Client: My target is a bacterial helix-turn-helix transcriptional regulator, or possibly one domain of it. The site is a stretch of helices and their adjoining loops.

The target sequence: MSLSKQQSTQLKTFGAAVRRLRNAQNLTQERLAERVQLNPRTVQKIEAGDVNILLTTVFRIQKALGCRWEDLLG

The starting antibody Fv: VH: QVQLVQSGSELKKPGASVKVSCKASEYKFTDRNMNWVKQAPGQGFEWMGWIVTGNGLPTYAQGFTGRFVFSLDTSVSTAYLQISSLKAEDTATYYCANLKNQALQYWGQGTTVTVSS VL: DVVMTQTPPSLPVNPGEPASISCRSSQSLLASDGNLYLHWYLQKPGQSPQLLIYKASNRASGVPDRFSGSGSGTDFTLKISWVEAEDVGVYFCSQELRDPITFGGGTKLEIK

Structure prediction before any mutation:
Amino acid sequence: MSLSKQQSTQLKTFGAAVRRLRNAQNLTQERLAERVQLNPRTVQKIEAGDVNILLTTVFRIQKALGCRWEDLLG
Amino acid sequence: QVQLVQSGSELKKPGASVKVSCKASEYKFTDRNMNWVKQAPGQGFEWMGWIVTGNGLPTYAQGFTGRFVFSLDTSVSTAYLQISSLKAEDTATYYCANLKNQALQYWGQGTTVTVSS
Amino acid sequence: DVVMTQTPPSLPVNPGEPASISCRSSQSLLASDGNLYLHWYLQKPGQSPQLLIYKASNRASGVPDRFSGSGSGTDFTLKISWVEAEDVGVYFCSQELRDPITFGGGTKLEIK
Repeated sequence: MSLSKQQSTQLKTFGAAVRRLRNAQNLTQERLAERVQLNPRTVQKIEAGDVNILLTTVFRIQKALGCRWEDLLG
Repeated sequence: QVQLVQSGSELKKPGASVKVSCKASEYKFTDRNMNWVKQAPGQGFEWMGWIVTGNGLPTYAQGFTGRFVFSLDTSVSTAYLQISSLKAEDTATYYCANLKNQALQYWGQGTTVTVSS
Repeated sequence: DVVMTQTPPSLPVNPGEPASISCRSSQSLLASDGNLYLHWYLQKPGQSPQLLIYKASNRASGVPDRFSGSGSGTDFTLKISWVEAEDVGVYFCSQELRDPITFGGGTKLEIK
């Protein structure tokens, strides 16, 4: 399934926010993956904007990071 | 600079409870998650888990999922470790700690809990 | 869990001599970001642990340059080029790549 340029940009923006918030908490991708029940490669793809994820996965990420929704989804 | 000051050491009987405090200063409390680490006498370290200071969500290591409770009071920048139904094997020094550069950089001074009849 | 095996358990040295401590992990500590998440701590008598080396080779702030760390994958070494009296204590390696964080069994460094 192909993504529009706008959708691809949205995924990259989200991924950058996840990376920024994870680093602010001094977590490795591996430790975040454990908390959100994904493998580390999937977290790597999320942060790169290379995968479209389920809304329930977004909720798990927000809870694990303890961040505000506006910091994650902006 | 980050400071973590823990409550004083405690002598307890089996079956009692203890609540160790860890007061943070010199940084915004919700910027750093709080780890708890156990060191039994003459032994190495066991990571007990951590609590997300932004929302109070705890994660416990497998051996610490029962009688151990992490909590927070953000109004006084303090994290707590509560141990219920104390056993002799709970005799240890307990540390709170923060990460920096993905390593446990800042440690409290430790609180020794001694459980004896 | 990642098992950390640390050797030797005891290391008597004379002041001014070099010392070397080995740490081996049961799994690779090489992360997706290219860093090795192996750290070294010193616990001096009666004190809490202090970070010496993070991510295999980076000295923590205030740590003398006579301490150095190296390693790859699963094999790591802490070196002290000159042991001083204040270096006495127990040295621990740790992996902090994945949960649970795990520590080596310690190396007690003693003068004499």

Consultant: Every structure and outcome here is a prediction, with no measurement behind it. H: and L: mark the antibody's heavy and light chains, unprefixed residues are the target's, and numbering is sequential along each chain. Each round builds on the best design so far and is compared with it.

Client: What does H:G54H/L:L97Y do?

Consultant: It is predicted to be severely damaging. L:L97, in CDR-L3, rests against T28 and E30 and hydrogen-bonds to T28 through its backbone, while H:G54, in CDR-H2, grazes G66. The variant cannot be placed reliably, so crowding by either ring is only a guess.

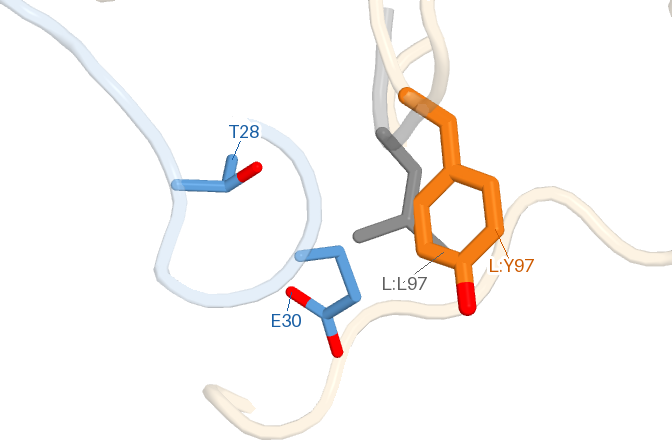
L:L97Y beside T28 and E30, with the old side chain gray, the new one orange and target residues blue. In every panel, a dashed line is a polar contact in that particular model; the text counts only contacts that most of the models share.

Client: And H:L57K/L:L97W?

Consultant: The calculation disfavors it, and the pose is uncertain. H:L57 lies against K63, so lysine could bring like charges together. Tryptophan may also be too bulky for leucine's place by T28.

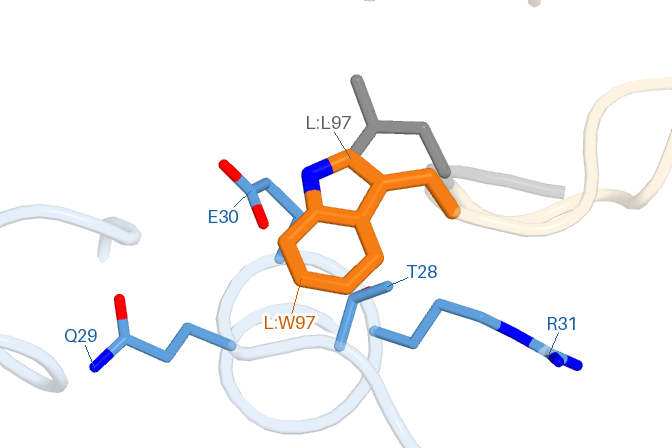
L:L97W laid onto the earlier design's pose, near T28, Q29, E30 and R31.

Client: How about H:G54N/H:T59P/H:L99V?

Consultant: That is computed to be unfavorable. H:G54 and H:T59 only brush G66 and R35, while H:L99, in CDR-H3, leans on N26. Proline could distort CDR-H2, but without a dependable pose no single swap can be blamed.

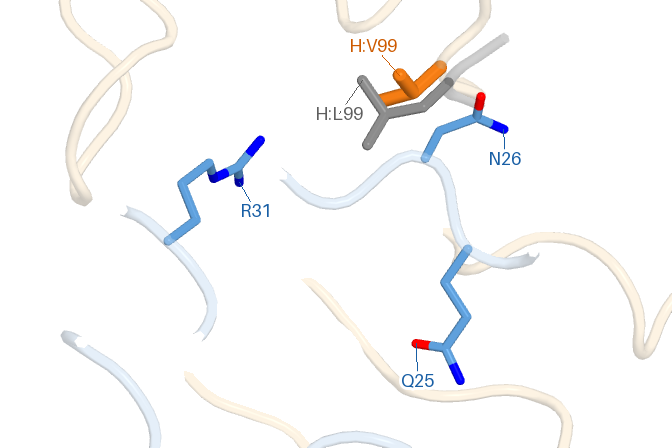
H:L99V with Q25, N26 and R31.

Client: What about H:L99P/L:A31N?

Consultant: This pair is predicted to be damaging. It alters the side chain against N26 and a CDR-L1 alanine that skims E30. No clear binding arrangement emerges, leaving the cause open.

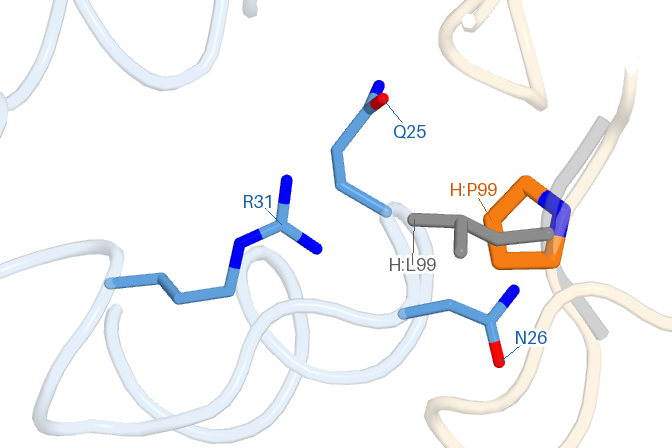
H:L99P with Q25, N26 and R31.

Client: How does H:V52L/L:E96Q fare?

Consultant: It is favored by the calculation and becomes the best design so far. H:V52 lightly touches A64, L65 and G66, and leucine extends that to K63. L:Q96 stays at the fringe of T28 and R31, like the glutamate. Elsewhere, H:L99 gains a backbone hydrogen bond to N26 and H:Q102 settles against T28, so the benefit may come from better seating of CDR-H3.

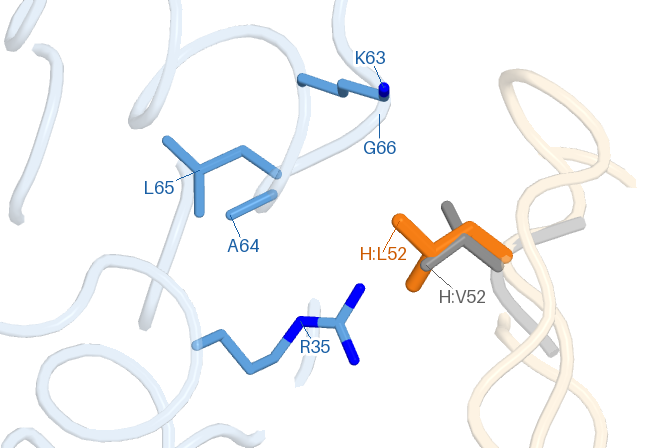
H:V52L among R35, K63, A64, L65 and G66.

Client: Next, H:T59E/L:I101E?

Consultant: The calculation disfavors it. H:T59 now hydrogen-bonds to R35, and L:I101 lies against R31. Glutamates look like natural partners for arginines, yet no reliable pose results. They may crowd the acidic L:D99, which already pairs with R31.

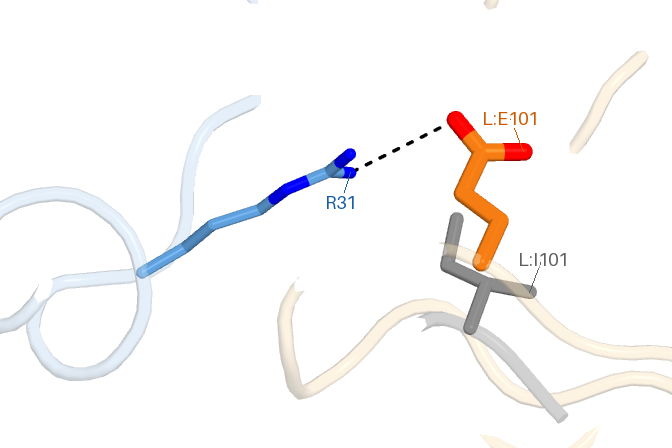
L:I101E beside R31.

Client: What happens with H:L52V/H:L99Y/L:S32T?

Consultant: It is computed to be unfavorable. Valine gives up the light touch on K63. H:Y99 reaches R31 with a hydrogen bond but loses the backbone bond to N26. L:T32 keeps serine's bonds to Q29 and E30 and leans on E30, but lets go of Q44. The new contacts apparently do not repay those lost.

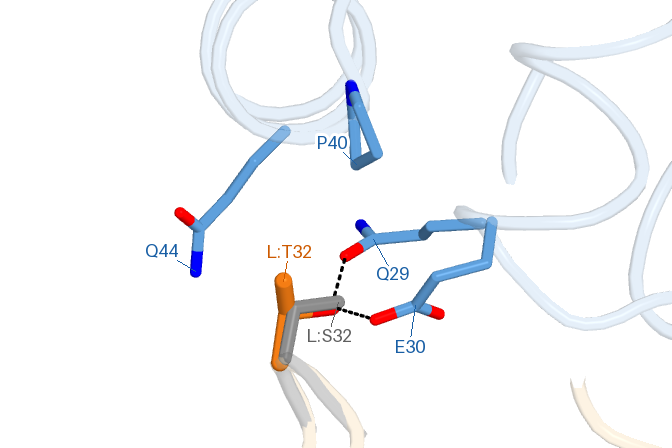
L:S32T with Q29, E30, P40 and Q44.

Client: And H:R32K/H:L99E/L:L97D?

Consultant: The calculation strongly disfavors that, with no trustworthy pose. H:R32 is marginal to N26, but the leucines lie directly against N26, T28 and E30. Acids there may be costly to shield from water, and L:D97 could repel E30.

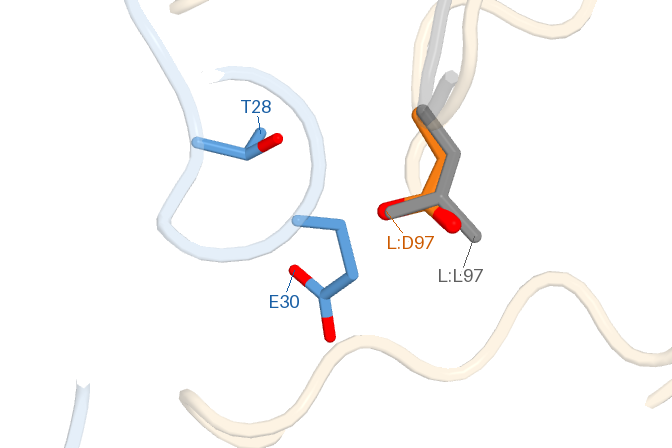
L:L97D beside T28 and E30.

Client: What of H:N101M/L:D99L?

Consultant: It is predicted to be very damaging. H:N101 makes a backbone hydrogen bond to N26. L:D99 has a salt bridge to R31 and a backbone bond to E34, although it sits near E34's like charge. Leucine cannot form that bridge, a plausible cause, but the variant's placement is unresolved.

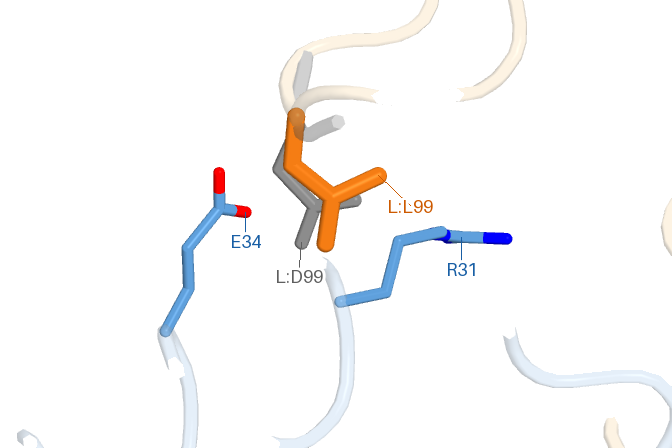
L:D99L laid onto the earlier design's pose, near R31 and E34.

Client: How about H:L52I/H:L99P/L:Y37S?

Consultant: This is predicted to be advantageous, and all three swaps carry forward. H:I52 sits firmly against A64, where leucine's contact is faint. H:P99 preserves both the packing and the backbone bond with N26, so proline can fit here despite round four. L:S37 has less contact with T28 than tyrosine, and H:T59 loses its bond to R35. Closer nonpolar contact at A64 may help, though no swap is isolated.

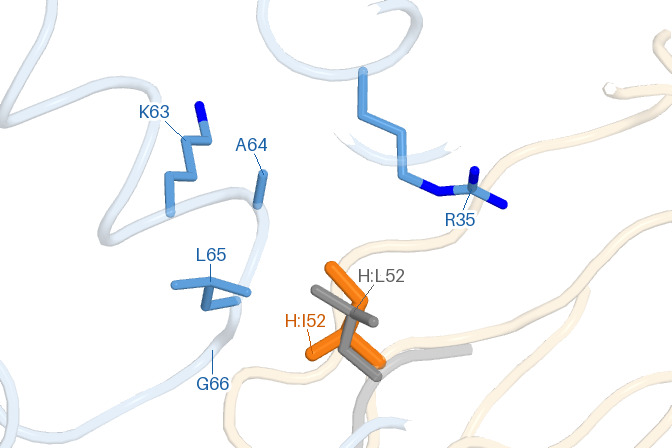
H:L52I among R35, K63, A64, L65 and G66.

Client: What does H:Q102H/L:A31H give?

Consultant: It is computed to be highly unfavorable. H:Q102 lies along N26, L27 and T28, and L:A31 is at the edge of E30. A rigid ring may fit poorly in place of flexible glutamine or small alanine, but there is no convincing pose to check.

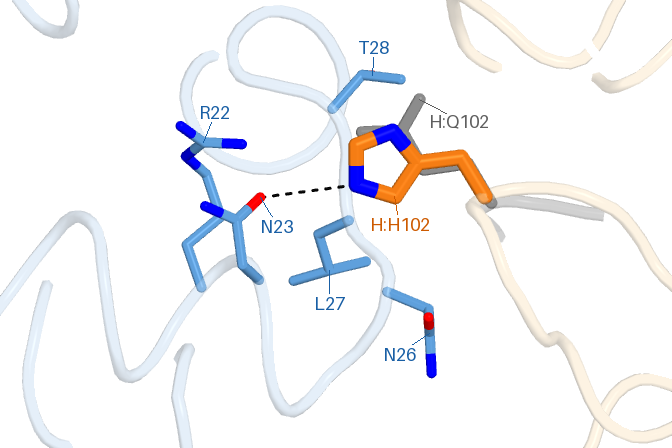
H:Q102H with R22, N23, N26, L27 and T28.

Client: And H:N55V/L:L97E?

Consultant: That is heavily disfavored by the calculation, and its position on the target is unclear. Valine's side chain cannot supply H:N55's hydrogen bond to the K63 backbone, and glutamate would put a negative charge beside E30. Either could matter.

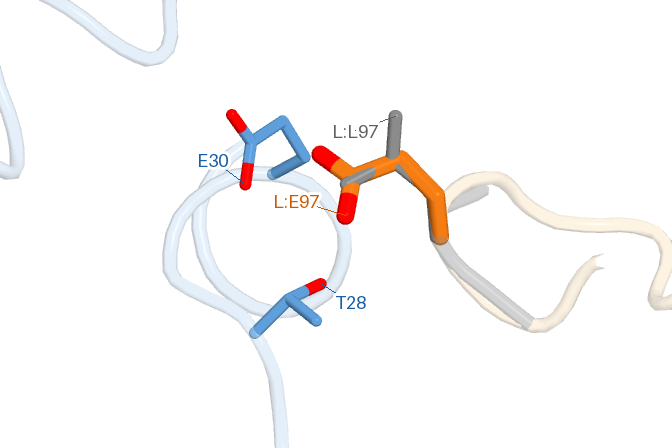
L:L97E laid onto the earlier design's pose, near T28 and E30.

Client: What about H:W50D/H:I52L?

Consultant: The pair is computed to be favorable and becomes the best design so far. Tryptophan rests on L27 and R35, whereas H:D50 forms salt bridges with R31 and R35. H:L52 covers L65 as well as A64. H:T59 closes against R35, L:D99 against R31, and H:Q102 gains a backbone bond to N26, while H:N33 loses its bond to Q25. Charge pairing probably contributes, though leucine may share the credit. Set beside round six, it suggests that an acid's placement matters.

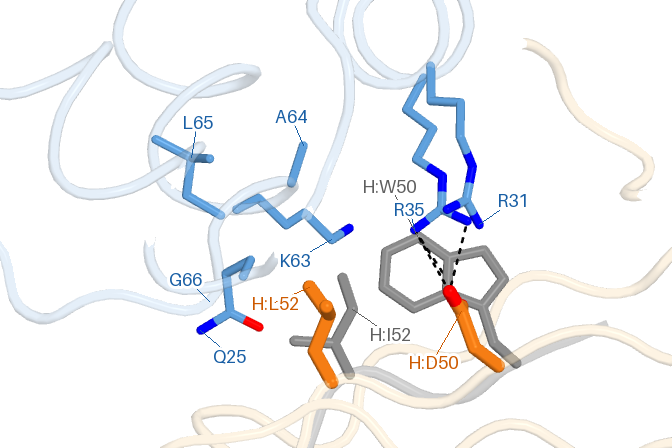
H:W50D/H:I52L with Q25, R31, R35, K63, A64, L65 and G66.

Client: How does H:P99Q/L:L97Y do?

Consultant: It is predicted to be severely damaging. H:Q99 adds hydrogen bonds to N26, and H:N33 regains Q25. However, H:Q102 loses its backbone bond to N26 and its hold on L27. L:Y97 keeps the backbone bond to T28 and contact with E30, but no longer nestles against T28. The fit along this loop seems to outweigh the added bonds.

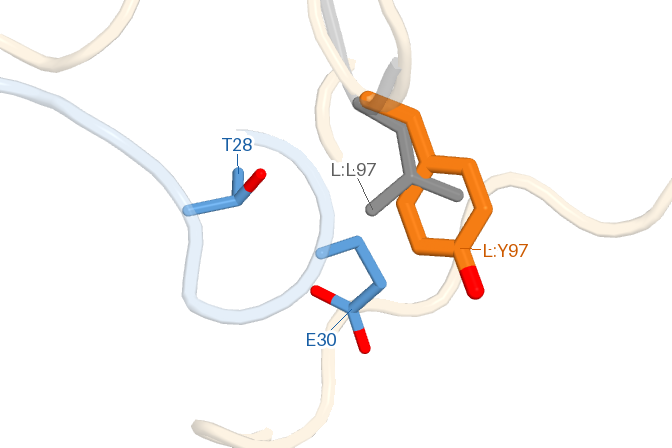
L:L97Y beside T28 and E30.

Client: And H:K28N/H:D31E/H:R32H?

Consultant: That is predicted to be tolerated, with no gain, and is not kept. In CDR-H1, H:28 makes no lasting contact either way, H:E31 skims A24 and Q25 as aspartate does, and H:H32 newly brushes Q25. H:N33 gains a bond to the Q25 backbone without evident benefit.

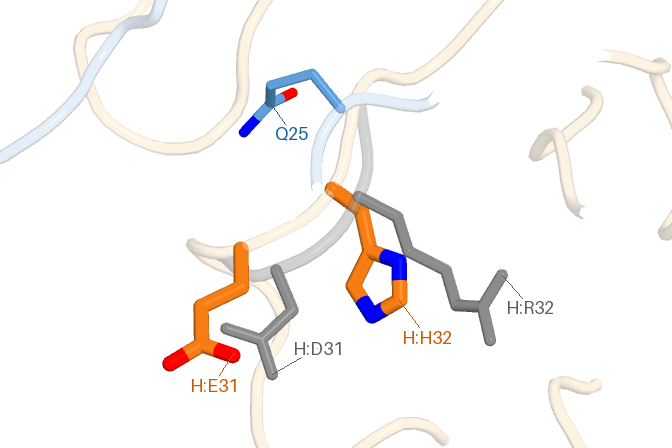
H:D31E/H:R32H near Q25.

Client: What about H:R32H/H:M34I?

Consultant: It is computed to be neutral, so the best design so far stands. Histidine again grazes Q25, and H:N33 bonds to that residue's backbone. Neither methionine nor isoleucine at H:34 engages the target steadily.

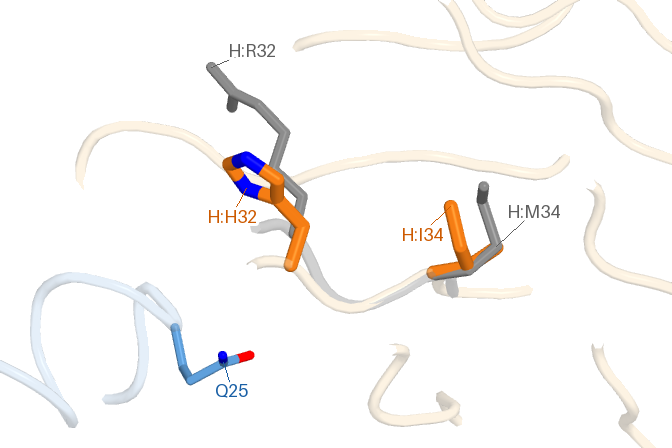
H:R32H/H:M34I near Q25.

Client: What comes of H:K100R/L:S32A/L:D99F?

Consultant: The calculation disfavors it by a wide margin. H:R100, like lysine, hardly meets N26. L:A32 retains the backbone bond to E30 but loses serine's side-chain bonds to Q29 and E30. L:F99 spreads over R31, E34 and R35, forfeiting the salt bridges to both arginines. H:D50 also loses R31, and H:T59 slips off R35. Nonpolar contact appears a poor substitute for this polar network.

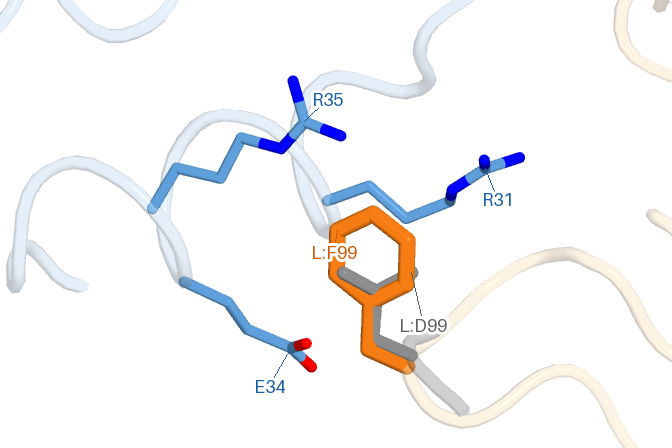
L:D99F with R31, E34 and R35.

Client: And H:K28N/H:R32H?

Consultant: It is predicted to be tolerated but no better, and is not adopted. H:N28 stays clear of the target, while histidine trades arginine's lack of steady contact for glancing touches on A24, Q25 and N26, probably too weak to matter.

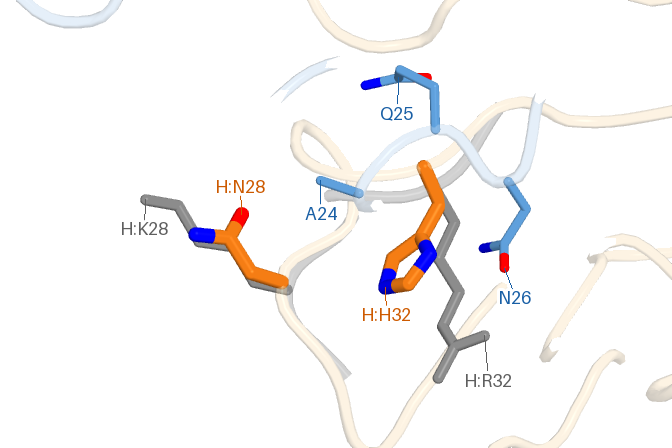
H:K28N/H:R32H near A24, Q25 and N26.

Client: Which design is best overall?

Consultant: The one from round thirteen, carrying H:W50D/H:V52L/H:L99P/L:Y37S/L:E96Q. It is strongly favored over the start by the calculation, with moderate confidence in its interface.

Its sequence: VH: QVQLVQSGSELKKPGASVKVSCKASEYKFTDRNMNWVKQAPGQGFEWMGDILTGNGLPTYAQGFTGRFVFSLDTSVSTAYLQISSLKAEDTATYYCANPKNQALQYWGQGTTVTVSS VL: DVVMTQTPPSLPVNPGEPASISCRSSQSLLASDGNLSLHWYLQKPGQSPQLLIYKASNRASGVPDRFSGSGSGTDFTLKISWVEAEDVGVYFCSQQLRDPITFGGGTKLEIK

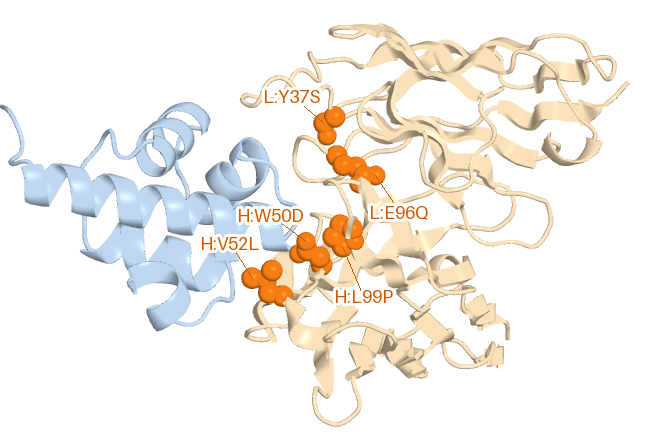
The whole final complex, with the target pale blue, the binder pale orange and side chains that differ from the start as orange spheres.

Client: So what does this target want from a binder?

Consultant: The predictions favor short acidic side chains at H:50 and L:99, pairing with R31 and R35, flanked by H:T59 and L:I101. Along N26 to T28, they favor H:P99 for packing, H:N101 for its backbone bond and a flexible, polar H:Q102. Leucine suits L:97, against T28 and E30, with the small hydroxyl of L:S32 bonding to Q29 and E30. From K63 to G66, they favor aliphatic side chains at H:52 and H:57 and a hydrogen-bonding H:N55.

They argue against aromatics or acids at L:97, nonpolar replacements for L:D99, and adding glutamates at H:59 and L:101 together. The CDR-H1 swaps tried alone at H:28, H:31, H:32 and H:34 make little predicted difference. Because every round combines swaps, these preferences for individual positions remain inferences.